The site on this target, a Tox-REase-5 domain-containing protein from Bacteroidota, posed a problem of mixed chemistry. Methionine, proline, tyrosine and leucine lay among acidic and basic side chains, so a binder had to cover a nonpolar patch while accommodating the charges around it. The starting point was a helical minibinder of 80 residues. Nothing was measured in the lab; every structure and outcome described here was computed.

Target sequence: MDVFGLNVFWSGGSNAKIAAEQFAKNNHGRTTLEMTPRGYLLEDLTNEKFSSGEWTNANWETKGKPVWKQASSDFAYNAVKDYKLGKITHVDVFIDSSKYQKKKSIWNSLEMKILKENGVPIKYHRVKCKS

Starting binder: MKLTEKEAKKIAKEFFNDESIQALLKKAEKLAKNGGSSSSGSSLSSAIRLIFRIFKLFRRWVKRRFGEEILKQVMKILNS

In the starting model, binder F15, D18, I21 and W61 gathered around target P37, while binder R53 formed salt bridges with target D44 and E48. Each round altered the best design so far, called the reference, and was compared with it.

Round 1 made the substitution I21M in the binder's second helix, where isoleucine rested against target P37 and L41. The variant ranked worse and was dropped. It could not be placed on the target with confidence, leaving its contacts unknown. A flexible methionine may have fitted this spot less well than the compact, branched isoleucine.

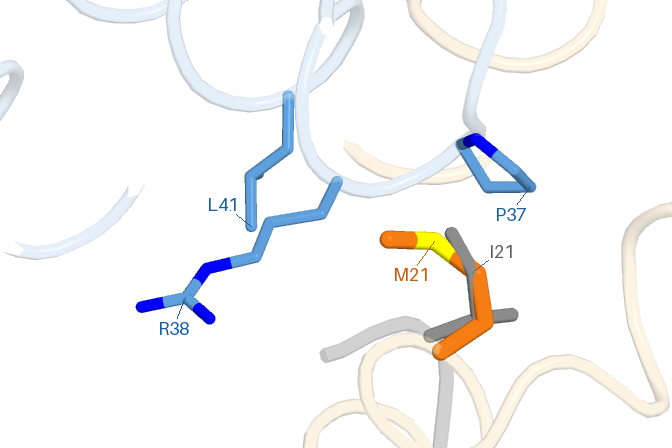
Binder substitution I21M near target P37, R38 and L41, with the old side chain in gray, the new one in orange and target residues in blue. Throughout, dashed lines are the polar contacts of just the one model drawn; the description keeps to bonds found in a majority of the models.

Round 2 tried K63Y in the third helix, at a lysine with no consistent target contact. The ranking hardly moved, and the reference stayed. The tyrosine only grazed target K25, probably too little contact to matter.

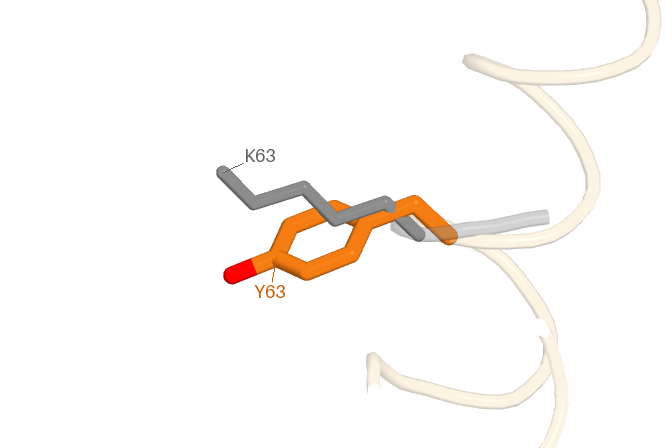
Binder substitution K63Y, with no target residue near enough to draw.

In round 3, R60E reversed the charge of a third-helix arginine that lay against target Y40 and hydrogen-bonded to it. The modelled interface improved, and this design became the reference. Glutamate kept both interactions, and a salt bridge appeared elsewhere, between binder K10 and target D2. That bridge may have helped, but the local contacts did not explain the gain.

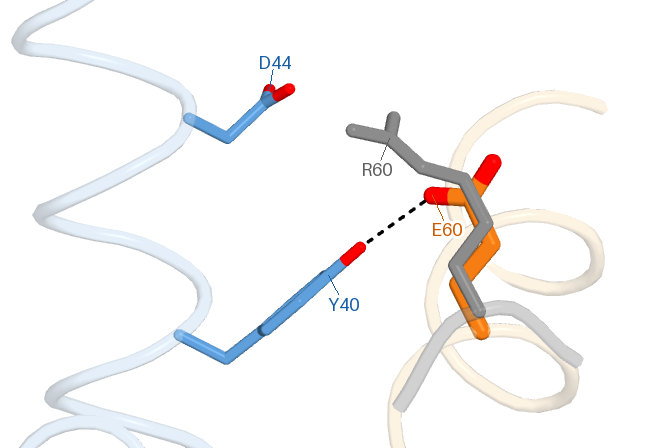
Binder substitution R60E beside target Y40 and D44.

Round 4 combined E14K and R64Q. Binder E14, in the first helix, brushed target P37. Binder R64, in the third, formed salt bridges with target E21 and E43 and leaned on E34 and Y40, but also sat near the like charge of K17. The pair came out far behind in the prediction and was discarded. No reliable pose emerged, and the loss could not be assigned to either substitution alone.

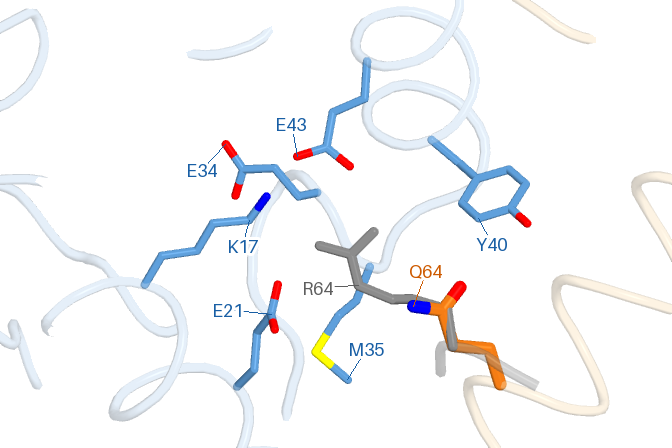
Binder substitution R64Q among target K17, E21, E34, M35, Y40 and E43.

Round 5 tested W61E. This third-helix tryptophan covered target T36, P37 and Y40 and donated a hydrogen bond to the backbone of M35. The result was a large predicted loss, so tryptophan stayed. The variant had no dependable placement, plausibly because a small, charged carboxylate could not replace a broad ring against proline and tyrosine.

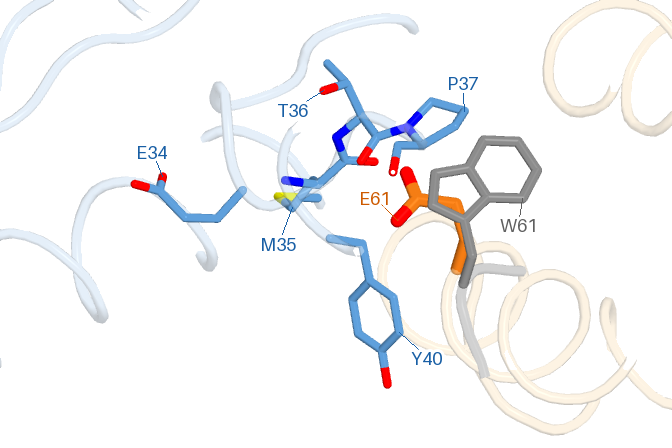
Binder substitution W61E, laid onto the earlier design's pose, with target E34, M35, T36, P37 and Y40.

Round 6 made R64G, removing the side chain that paired with target E21 and E43, touched E34 and Y40, and approached K17. The design ranked far better and became the reference. The glycine backbone hydrogen-bonded to target K25, while binder K10 lost its bridge to target D2 and binder E60 lost its hydrogen bond to Y40. Shedding bulk and the repulsion from K17 may have let the helix settle more comfortably, outweighing the exposed salt bridges it gave up.

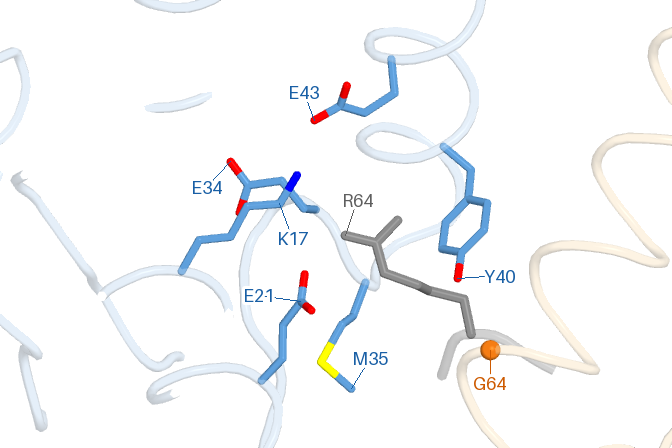
Binder substitution R64G with target K17, E21, E34, M35, Y40 and E43.

Round 7 paired K13E, at a first-helix position with no lasting target contact, with E60K, where glutamate still lay against target Y40. Together they came out ahead in the prediction, and both were carried forward. Binder E13 made no steady contact either, K60 remained against Y40, and binder I21 lost touch with target L41. These contacts did not account for the gain, and neither substitution was tested alone. Since improved designs had now carried either charge at position 60, no simple charge rule applied there.

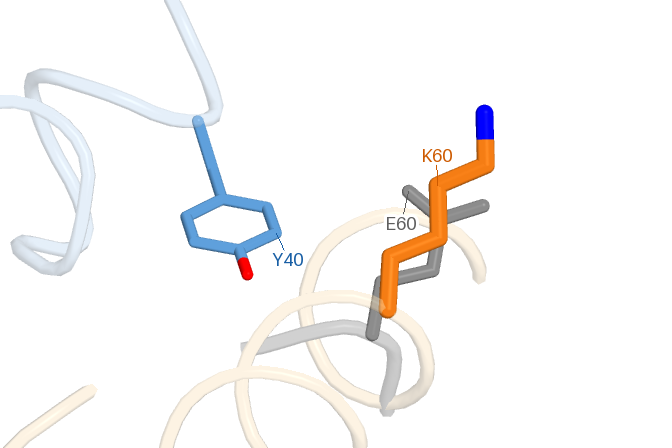
Binder substitution E60K next to target Y40.

Round 8 introduced L57M at a third-helix leucine nestled against target Y40, L41 and D44. It was computed to be unfavorable and was not kept. Methionine reached the same residues, so the list of partners offered no explanation. Leucine's branched shape may simply have filled the space better.

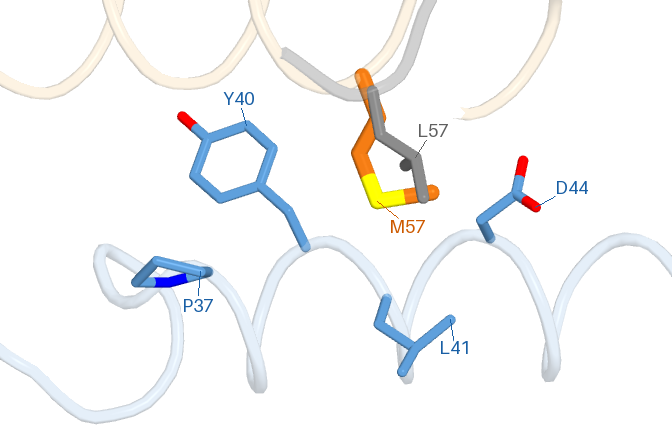
Binder substitution L57M with target P37, Y40, L41 and D44.

In round 9, G64Y put an aromatic ring where glycine made only glancing contact with target K25 and Y40. The modelled interface deteriorated, and glycine was retained. Tyrosine hydrogen-bonded to target E21, lay against E21, M35 and Y40, and made a backbone hydrogen bond to K25. More contacts thus did not make a better design. As with arginine, a large side chain here may have hindered the seating of the helix.

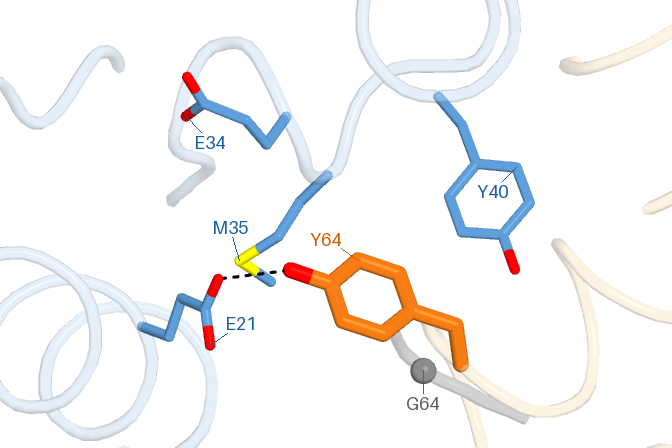
Binder substitution G64Y near target E21, E34, M35 and Y40.

Round 10 joined W61L with G64Q. The tryptophan had bonded to the backbone of target M35 and covered P37 and Y40, while the glycine skimmed K25 and Y40. This variant ranked far worse and was set aside. Its pose was too uncertain to read. Losing the ring and adding bulk at position 64 were both plausible causes, but the round could not separate them.

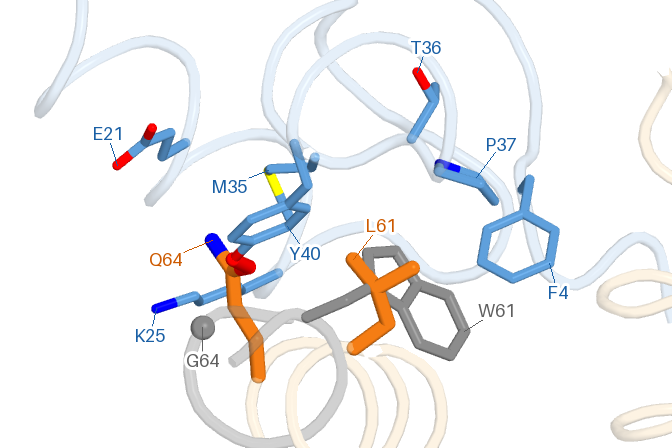
Binder substitutions W61L and G64Q with target F4, E21, K25, M35, T36, P37 and Y40.

Round 11 made I21S, at the isoleucine that now touched only target P37. A predicted loss followed, leaving the reference as it was. Serine made just faint contact with target L41, and binder L57 came away from target Y40 and L41. Given the earlier methionine result, isoleucine seemed to supply a particular nonpolar shape that also supported neighboring contacts.

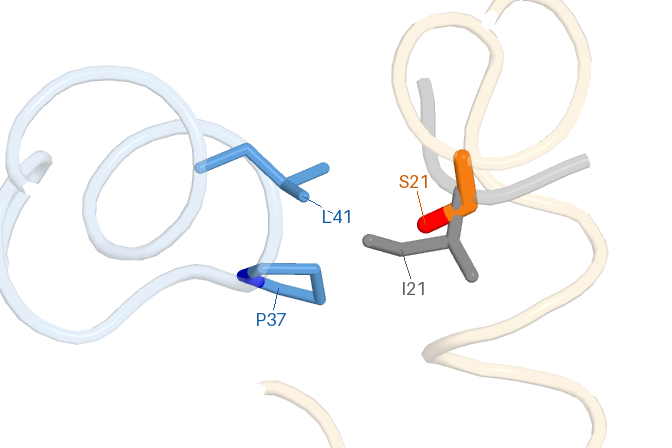
Binder substitution I21S beside target P37 and L41.

Round 12 tried L57R at the leucine lying against target Y40, L41 and D44. It fell far behind in the prediction and was dropped. No trustworthy pose was found. Although acidic target D44 and E48 were nearby, a long, charged side chain probably suited the tyrosine and leucine surface poorly, an even greater mismatch than methionine.

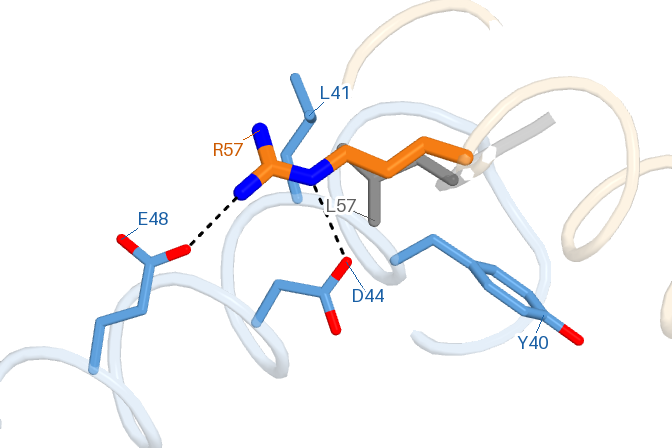
Binder substitution L57R with target Y40, L41, D44 and E48.

In round 13, S20D replaced a second-helix serine that rested against target R38. The design ranked worse, so serine stayed. Aspartate kept that contact and added a salt bridge to R38, which left the loss unexplained by the contacts. An exposed ion pair may not have repaid the cost of stripping water from its charges.

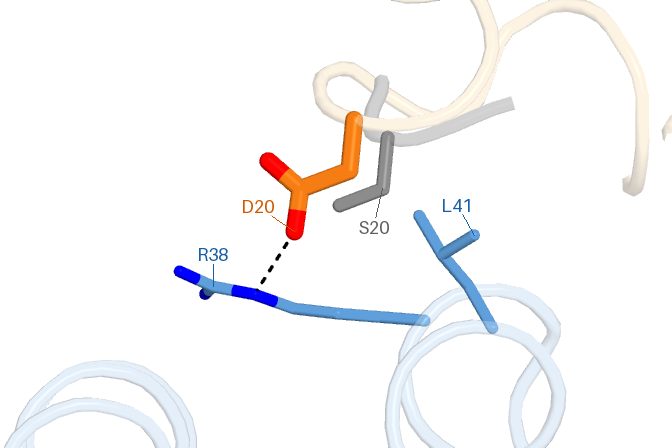
Binder substitution S20D near target R38 and L41.

Round 14 brought R49K and F52K, both at third-helix positions without steady target contact. The prediction was essentially unchanged, and neither was adopted. The two lysines also stayed clear of the target, consistent with positions outside the interface.

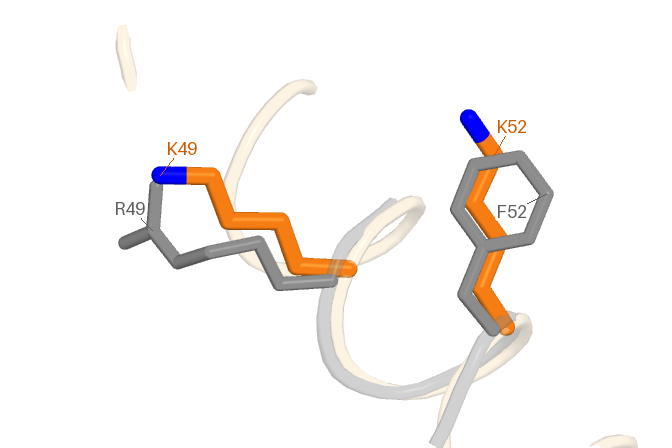
Binder substitutions R49K and F52K, with no target residue close enough to show.

Round 15 tested W61Y, again at the tryptophan that covered target P37 and Y40 and bonded to the M35 backbone. The variant ranked about level with the reference, which was kept. Tyrosine lay against target M35, T36, P37 and Y40 without that hydrogen bond. Set beside the glutamate result, this suggested that aromatic coverage mattered more than the bond.

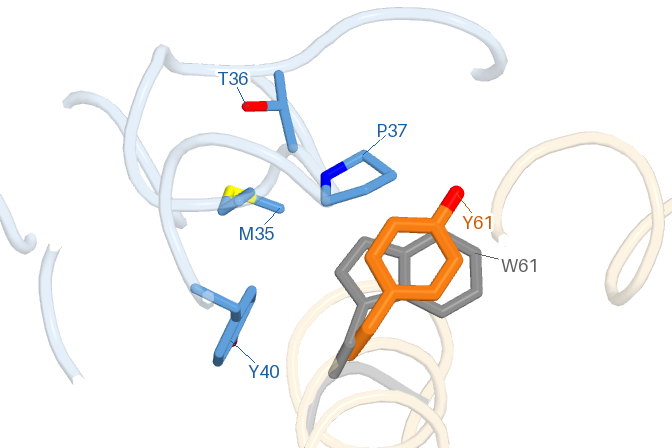
Binder substitution W61Y with target M35, T36, P37 and Y40.

Round 16 combined L24V, at a second-helix leucine touching target L41, with E69D, at a fourth-helix position without regular target contact. There was no clear predicted gain or loss, and the reference stood. Valine still met L41, binder I21 regained contact with it, and D69 stayed off the target. The smaller nonpolar side chain appeared sufficient in this pairing.

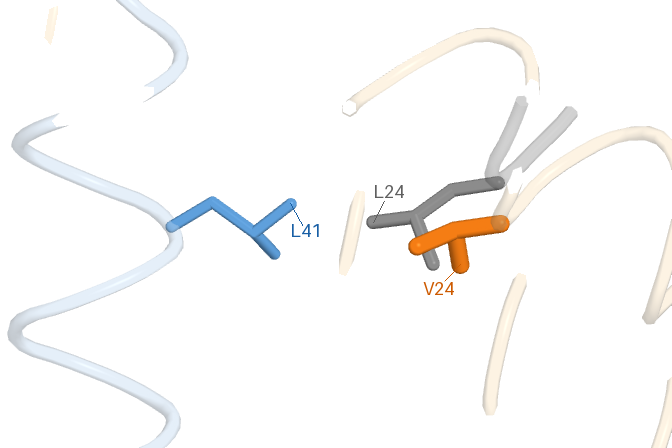
Binder substitution L24V beside target L41.

The best design overall came from round 7 and differed from the start by K13E, R60K and R64G. It ranked far better than the starting binder, and its interface was predicted with confidence.

Final binder: MKLTEKEAKKIAEEFFNDESIQALLKKAEKLAKNGGSSSSGSSLSSAIRLIFRIFKLFRKWVKGRFGEEILKQVMKILNS

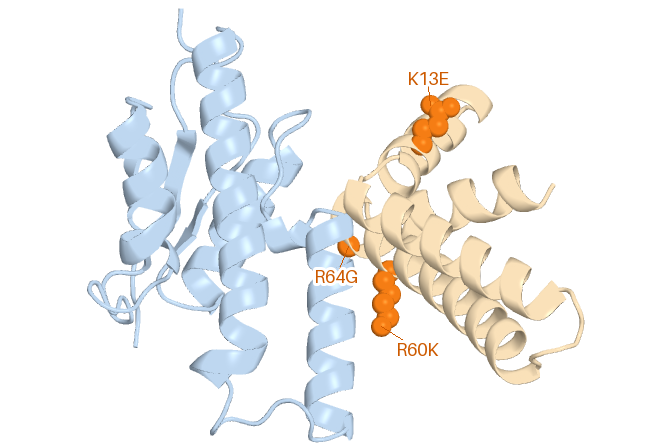
The whole final complex, with the target in pale blue, the binder in pale orange and the side chains that differ from the start as orange spheres.

The predictions favored close-fitting nonpolar coverage of target P37, Y40 and L41. That meant an aromatic ring at binder position 61, either tryptophan or tyrosine, with leucine at 57 and isoleucine at 21. Methionine was a poorer fit at both 57 and 21, while position 24 appeared to accept leucine or valine. Binder F15 and D18 against target P37, R65 against M35, and R53 paired with D44 and E48 completed the modelled interface, though none was varied.

At the rim, the predictions favored glycine over arginine or tyrosine at binder position 64, and serine over aspartate at 20. Position 60 carried a side chain against target Y40 with no consistent charge preference. The changes to avoid were a charge at 57 or 61, a small polar residue at 21, and bulk at 64, even when it offered extra hydrogen bonds or salt bridges.